The target is a CpXC domain-containing protein from Candidatus Lokiarchaeota archaeon.

Target sequence: MDSEEMTEDLLKKIEKIDSDIFNPIVIHCERCNKKVVIPIPIQPILESEKREVLITYVHKNNKNNDKHCLVFEVDHDFNILLPKAIDVIISTVSSTGNEKKKVEQKTSDLRYVIINCEKCCKNIHVPVPTKIIENSDIPKTPITYIHKEKNNTDPHCVILYLDKDYGDRDTRFPDVLILYLFPYWLKKKYCFT

Starting minibinder sequence: MYYTLILVRDRKGKKLRAYLIAEDSEDSLPLSEEEIEEILDGIEDEDEVQEAVERVIRRRRRR

Predicted starting complex, target first:
Amino acid sequence: MDSEEMTEDLLKKIEKIDSDIFNPIVIHCERCNKKVVIPIPIQPILESEKREVLITYVHKNNKNNDKHCLVFEVDHDFNILLPKAIDVIISTVSSTGNEKKKVEQKTSDLRYVIINCEKCCKNIHVPVPTKIIENSDIPKTPITYIHKEKNNTDPHCVILYLDKDYGDRDTRFPDVLILYLFPYWLKKKYCFT
Amino acid sequence: MYYTLILVRDRKGKKLRAYLIAEDSEDSLPLSEEEIEEILDGIEDEDEVQEAVERVIRRRRRR
Repeated sequence: MDSEEMTEDLLKKIEKIDSDIFNPIVIHCERCNKKVVIPIPIQPILESEKREVLITYVHKNNKNNDKHCLVFEVDHDFNILLPKAIDVIISTVSSTGNEKKKVEQKTSDLRYVIINCEKCCKNIHVPVPTKIIENSDIPKTPITYIHKEKNNTDPHCVILYLDKDYGDRDTRFPDVLILYLFPYWLKKKYCFT
Repeated sequence: MYYTLILVRDRKGKKLRAYLIAEDSEDSLPLSEEEIEEILDGIEDEDEVQEAVERVIRRRRRR
């Protein structure tokens, strides 16, 4: 990843981003072992009253189909702080009204964690694959959970820090969610311009 | 073609802004509330999101 060709490829991606609206940043993703170019929206950063804006960037390692996210903070000078690659769980169904039969279907590998979602103003049930916690080597495993309530098209993003007993004490709520959508060319039959 | 969907929430959580960037364009495409709803209806299914994005792009190019 240290070749001049990779640097030139990154420069081409940066040049394509509209610098009046976005500030392109480069982050090394240890999970993909490559650098990614991320368009940071300028106005939300400048409008924020916070010293740092928490951003979640979802992407996938195409080699092993590993969807995950980069979580980082951006200050008002666009310095990148503490980038980490962490697991992501995406759900479009809230469990607020259907809590018992869904658990029995294919949930032997899932454990539901109850957290208070500030954006929903209520408790939500987060379906955590047990292998994420079981395979973790650290005391508190960070997980990004993106969910959409049944009657709301507005997804909420939550970061959990779960110990081995599935206890969470450090819930965070990102201000910006960026989804990098993979191209149809990965399927080799879609070219749409 | 790669697309980047950027979702920005107001500090109070009352309003969602969305931008769509196509790999082959220098311009961002601010999305209407209807377009945001269409794209995010299947947020957990990558193929559905990608198909919805392409539908939105096609409708705009026909104008």

All structures and effects on binding described here come from computation, with outcomes judged by an interface score, and none has been measured.

## Candidate 1: E46D

The swap E46D leaves predicted affinity essentially unchanged. It shortens an acidic side chain in the binder's second helix by one methylene group while keeping the charge. The model cannot place the binder reliably on the target with either residue, so there are no contacts to compare. The starting design remains the incumbent, the best design so far.

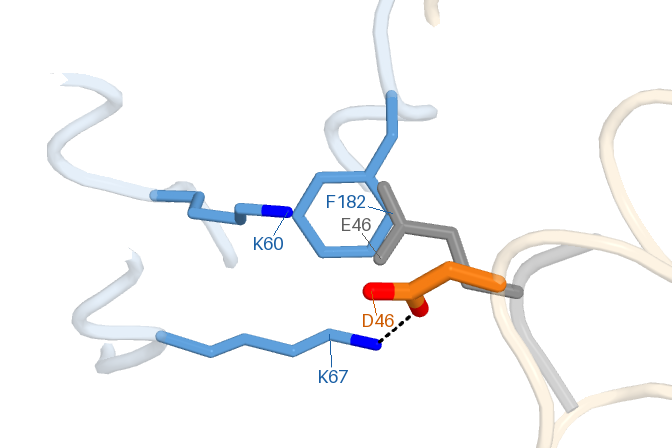
The E46D swap near target Lys60, Lys67 and Phe182, with the old side chain in gray, the new one in orange and the target's residues in blue. Each close-up shows one of several predicted models, with close polar atoms joined by dashes; the discussion ignores those that don't recur across predictions.

## Candidate 2: R17A

By the score, R17A is level with the incumbent. The binder's second strand loses a long, positively charged side chain and keeps only a methyl group in its place. Such a truncation can reveal what a side chain contributes, but here the binding mode is uncertain both before and after. Arg17 stays.

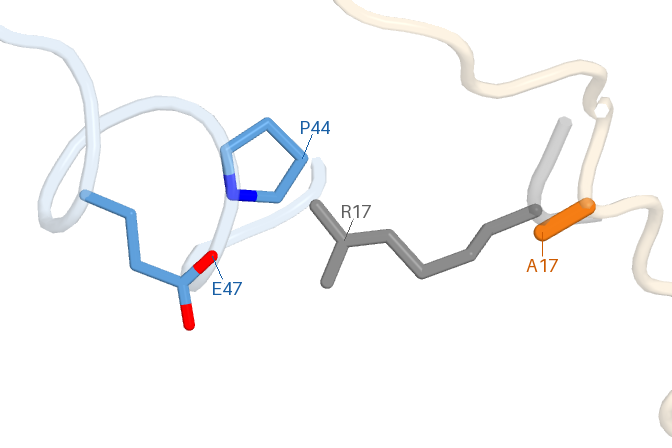
Binder position 17 in the R17A swap, shown with target Pro44 and Glu47.

## Candidate 3: E54D

E54D is predicted neither to stabilize nor to destabilize the complex. This conservative swap draws a carboxylate closer to the backbone of the binder's second helix. The binder still has no dependable position on the target, and the swap is dropped.

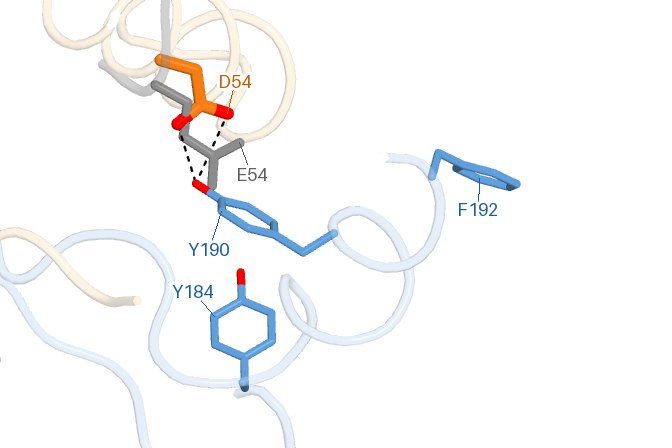
Close-up of E54D with target Tyr184, Tyr190 and Phe192.

## Candidate 4: I6L

With I6L, predicted binding stays about the same. Leucine matches isoleucine in size and hydrophobicity but branches one carbon farther from the backbone of the binder's first strand. Since neither version docks convincingly, the tie cannot show that the two would be interchangeable in a formed interface. The incumbent keeps Ile6.

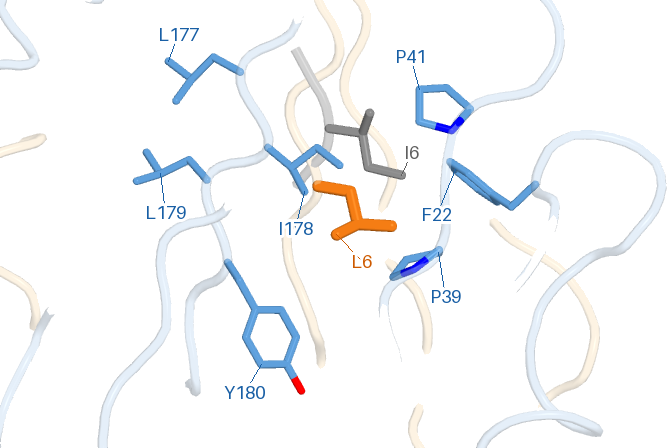
The I6L swap beside target Phe22, Pro39, Pro41 and Leu177 through Tyr180.

## Candidate 5: E54R

The score does not separate E54R from the incumbent. Reversing the charge at this position in the binder's second helix is a more drastic change than shortening the side chain, yet the placement of the binder remains just as unresolved. Glu54 is retained.

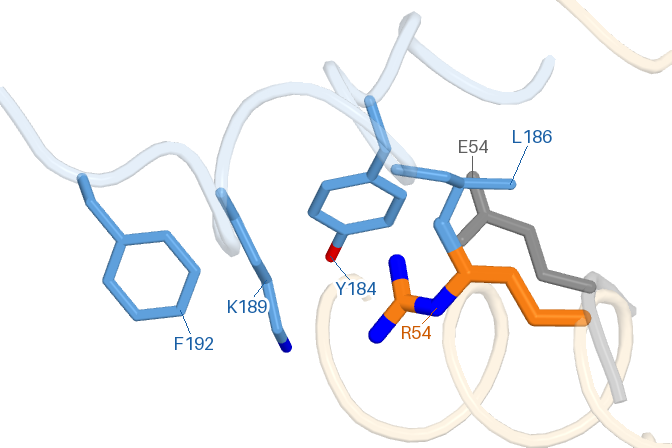
E54R shown with target Tyr184, Leu186, Lys189 and Phe192.

## Candidate 6: T4I

T4I is predicted to boost binding. With Thr4 in its first strand, the binder has no reliable docking position. With Ile4 it has one, and the new side chain rests against target Leu10, Pro39 and Tyr180.

Threonine and isoleucine both branch at the beta carbon, a shape well suited to strands, but isoleucine has an ethyl group where threonine has a hydroxyl. The likely benefit is that a wholly nonpolar side chain can cover this hydrophobic patch without burying a polar group that needs a hydrogen-bond partner. The candidate becomes the incumbent.

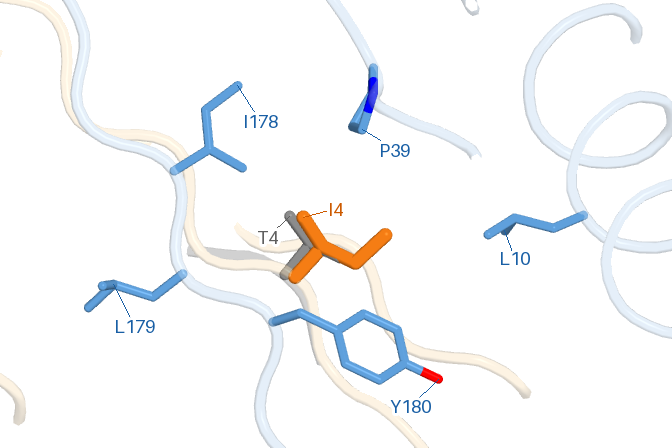
Close-up of T4I with target Leu10, Pro39, Ile178, Leu179 and Tyr180.

## Candidate 7: E54Y

Predicted affinity decreases sharply with E54Y. In the incumbent, Glu54 of the binder's second helix has no lasting contact with the target, yet an aromatic ring in its place leaves the whole binding mode in doubt. The contacts do not explain this loss.

Aspartate and arginine made no difference here, but they were tried in a design with no defined interface to lose, so they are poor comparisons. The incumbent, carrying only T4I, stands.

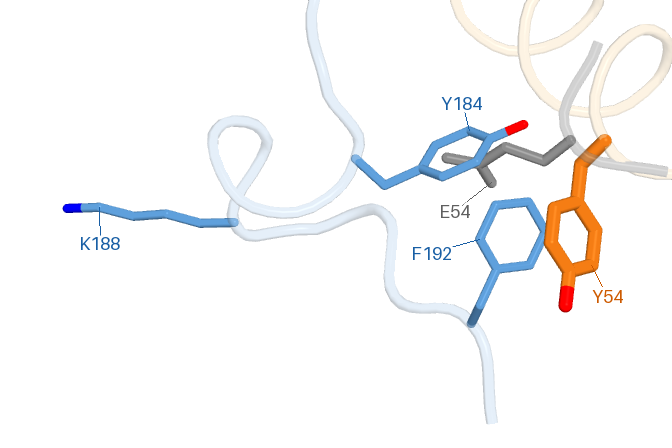
The E54Y swap with target Tyr184, Lys188 and Phe192.

## Candidate 8: Y2W

Y2W is far superior by the score. Binder Tyr2, in the loop just before the first strand, lies against target Leu10 and Tyr180. Trp2 keeps both partners and also reaches target Lys13. Elsewhere, binder Glu44 gains a hydrogen bond to the backbone of target Thr92.

The indole of tryptophan offers a broader face than the ring of tyrosine, and the hydrocarbon stem of a lysine is a good surface for it to lie on. Trp2 probably extends the nonpolar patch already covered by binder Ile4, while the distant hydrogen bond suggests that the binder as a whole seats a little differently. Y2W joins T4I in the incumbent.

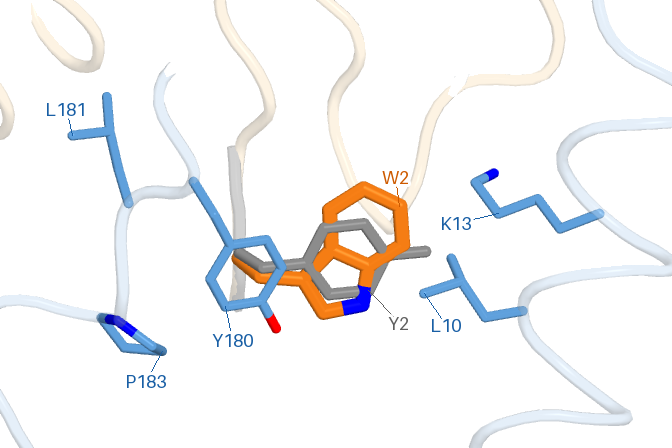
Y2W shown with target Leu10, Lys13, Tyr180, Leu181 and Pro183.

## Candidate 9: I6T

I6T is predicted to destabilize the complex severely. Ile6, in the binder's first strand, nestles among target Phe22, Pro39, Pro41 and Ile178. With threonine there, the model no longer finds a trustworthy arrangement of the two proteins.

This is the chemistry of T4I run backward, two residues along on the same face of the strand. Beta branching survives, so the loss probably comes from shrinking the side chain and bringing a hydroxyl into nonpolar surroundings. Leucine, which showed no effect in the undocked starting design, does neither. Ile6 stays.

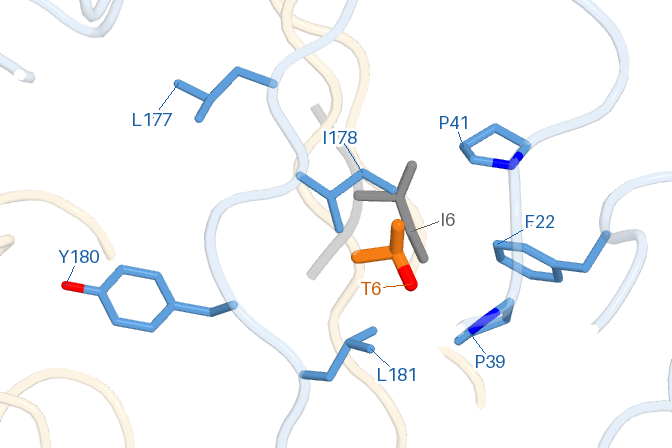
Close-up of I6T with target Phe22, Pro39, Pro41, Leu177, Ile178, Tyr180 and Leu181.

## Candidate 10: E44D

E44D has little effect on predicted affinity. Glu44, in the loop between the binder's helices, leans on target Ile90 and Ser91 and hydrogen bonds to the backbone of Thr92. Asp44 preserves these interactions and also nudges against Thr92. A loop can plausibly adjust enough to deliver either carboxylate to the same backbone. With no clear gain, the incumbent keeps Glu44.

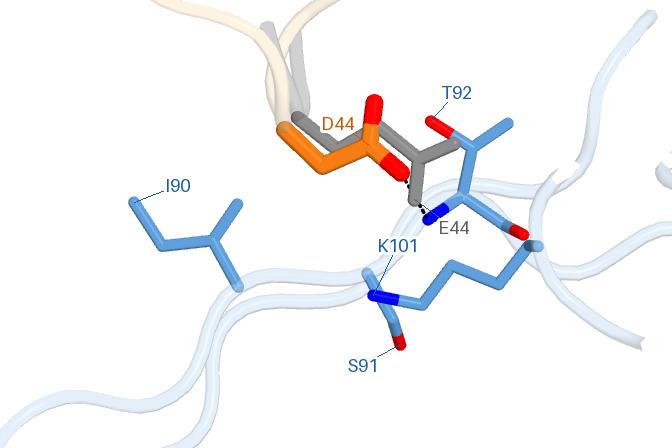
The E44D swap with target Ile90, Ser91, Thr92 and Lys101.

## Candidate 11: E46K

The E46K candidate is inferior by the score. In the incumbent, Glu46 of the binder's second helix forms salt bridges with target Lys60 and Lys67. Lys46 loses them and only grazes target Ile90. Binder Ile43 also comes away from target Lys148 and Pro155, although binder Arg11 picks up a salt bridge with target Glu49.

The simplest inference is that the target's lysines favor a negative partner and repel a positive one, and that the new bridge elsewhere does not make up the difference. The earlier aspartate kept the charge, though it was never tried in a docked design. Glu46 is retained.

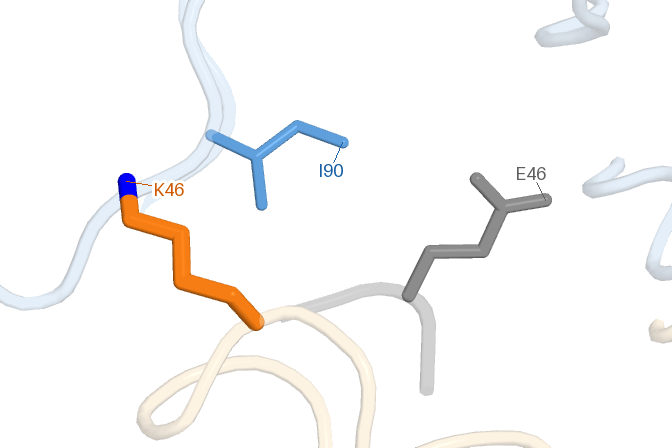
E46K with target Ile90, the old binder being laid onto the new pose.

## Candidate 12: S28W

S28W is predicted to leave the stability of the complex about where it is. Ser28, in a binder loop, hydrogen bonds to target Asp18 through both its backbone and its side chain, and touches target Phe22. Trp28 gives up the hydrogen bonds and lies against target Ile17, Ile21 and Phe22.

Other contacts shift too: binder Arg17 gains a salt bridge with target Glu47, and binder Tyr19 meets target Pro41 as binder Val8 leaves it. The added nonpolar contact seems roughly to offset what is lost, so a larger side chain is not automatically a gain. Ser28 stays.

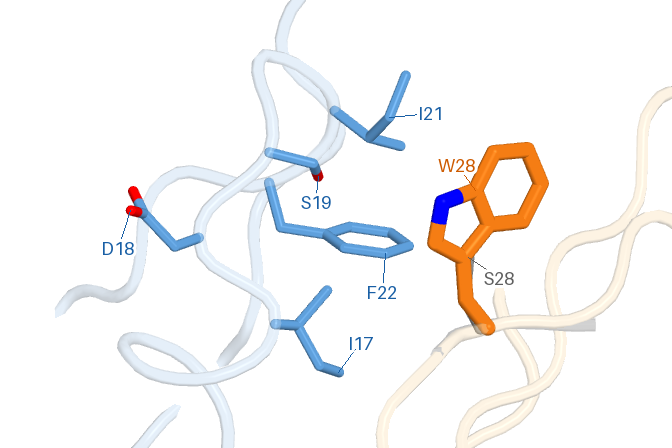
Close-up of S28W with target Ile17, Asp18, Ser19, Ile21 and Phe22.

## Candidate 13: Y3F

Y3F is predicted to diminish binding. Tyr3, in the binder's first strand, forms a backbone-to-backbone hydrogen bond with target Leu181 and also sets its side chain against that residue. Phe3 keeps the backbone bond but loses the side-chain contact, while binder Arg9 comes to rest on target Lys119.

The two rings differ only by a hydroxyl, and that group has no evident hydrogen-bond partner on the target. Its removal may let the ring settle away from the leucine, although the contacts do not show why. The incumbent keeps Tyr3.

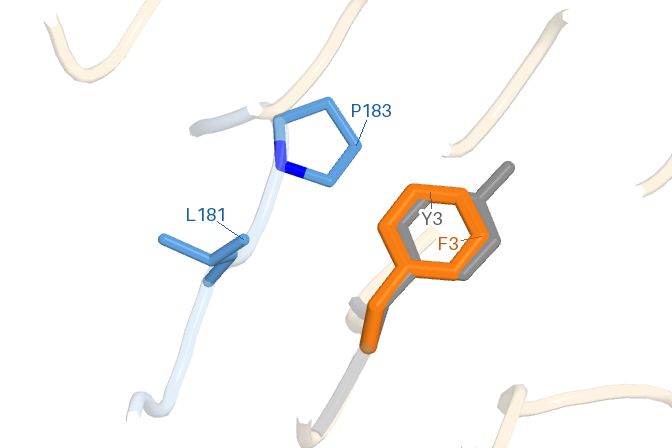
The Y3F swap beside target Leu181 and Pro183.

## Candidate 14: V8F

Predicted affinity increases with V8F. Val8, in the binder's first strand, touches target Pro41 and Pro44. Phe8 holds on to both and extends to target Gln43 and Val176, while binder Ile43 loses its contact with target Pro155.

Side chains alternate sides along a strand, so position 8 faces the same way as binder Ile4 and Ile6. The phenyl ring appears to fill space that valine is too short to reach, and proline rings make good partners for an aromatic face. V8F is carried forward with T4I and Y2W.

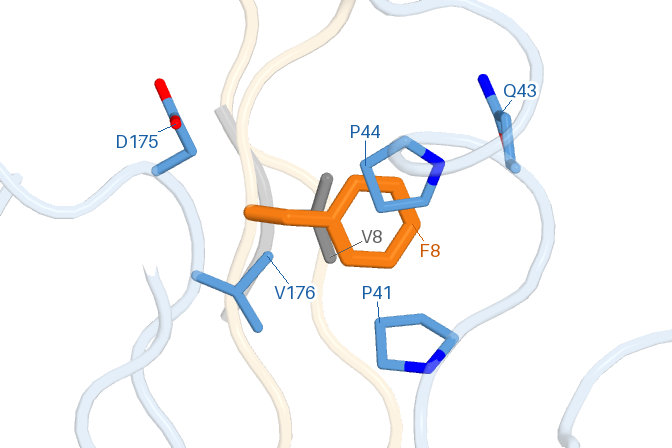
V8F shown with target Pro41, Gln43, Pro44, Asp175 and Val176.

## Candidate 15: R11K

R11K ties with the incumbent by the score. Arg11, in the loop after the binder's first strand, only brushes target Glu47 and Glu49. Lys11 lies against Glu47, hydrogen bonds to it through the binder's backbone, and forms a salt bridge with Glu49.

These extra contacts bring no clear predicted benefit, perhaps because exposed polar groups are already well satisfied by water and a flexible side chain pays a price for being held still. The swap is not kept.

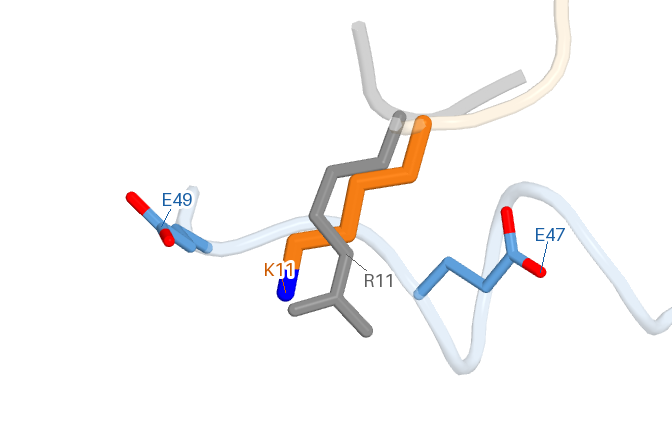
Close-up of R11K with target Glu47 and Glu49.

## Candidate 16: E26P

Predicted binding holds steady with E26P. Binder Glu26 sits in a loop and makes only glancing contact with target Ile17, and Pro26 is similarly marginal against target Lys16. That lysine also gains backbone hydrogen bonds from binder Ala22 and Ser25 and a contact with binder Trp2, which in turn loses target Leu10.

Proline restricts the backbone and may reshape the loop, but the result looks like an even exchange of contacts. Glu26 remains.

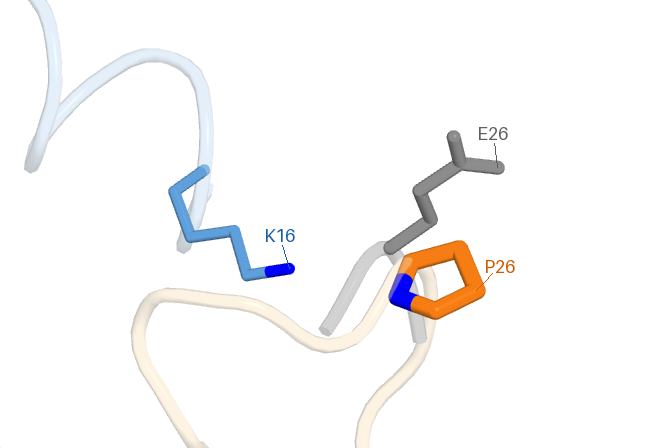
The E26P swap next to target Lys16.

## Candidate 17: L40T

L40T is predicted neither to boost nor to diminish binding appreciably. Leu40, in the binder's first helix, rests on target Lys148 and Pro155, whereas the smaller Thr40 reaches only Pro155. Binder Arg11, Leu16 and Ile43 gain contacts with target Glu47, Asp154 and Pro155, respectively. Binder Arg9 moves away from the like charge of target Lys119, and binder Glu44 leaves target Ser91.

These small adjustments may compensate for the lost contact. Threonine is tolerated here as it is not at binder position 6, which suggests a less demanding site. The incumbent is unchanged.

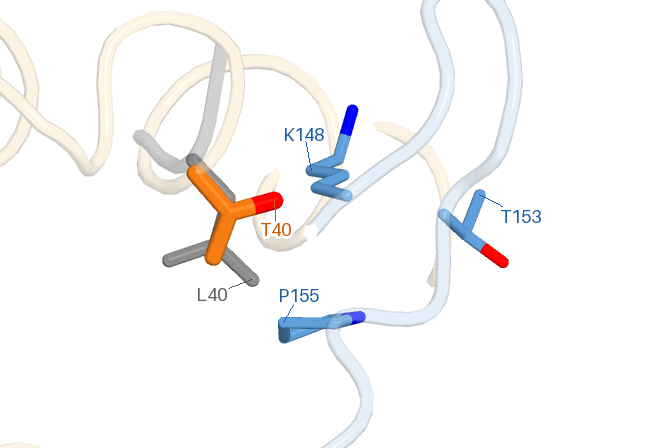
L40T shown with target Lys148, Thr153 and Pro155.

## The resulting design and the target's preferences

The best design carries Y2W/T4I/V8F. It is far superior to the start by the score, and its interface is predicted with confidence.

Final sequence: MWYILILFRDRKGKKLRAYLIAEDSEDSLPLSEEEIEEILDGIEDEDEVQEAVERVIRRRRRR

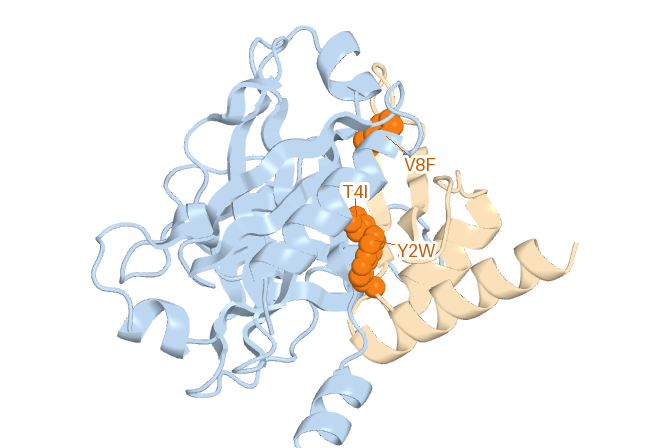
The whole final complex, with the target in pale blue, the binder in pale orange and the side chains that differ from the start as orange spheres.

The predictions favor a binder that pairs its first strand with a strand of the target, through backbone hydrogen bonds from binder Tyr3, Leu5 and Leu7 to target Leu181, Leu179 and Leu177. The side chains on the other face do best when nonpolar and large enough to reach their partners. Binder position 2 favors tryptophan against target Leu10, Lys13 and Tyr180, and position 4 favors isoleucine against Pro39 and Tyr180. Position 6 is well served by isoleucine among target Phe22, Pro39, Pro41 and Ile178, and position 8 by phenylalanine against Pro41, Gln43, Pro44 and Val176.

Beyond that row, the predictions favor tyrosine at binder position 3 and an acidic residue at position 46, facing target Lys60 and Lys67. They disfavor threonine at binder positions 4 and 6, phenylalanine at 3, lysine at 46 and, for reasons the contacts leave open, tyrosine at 54. The swaps tried at binder positions 11, 26, 28, 40 and 44 rearrange contacts with little predicted effect. All the predicted gains come from extending nonpolar contact along the paired strand and the residue just before it.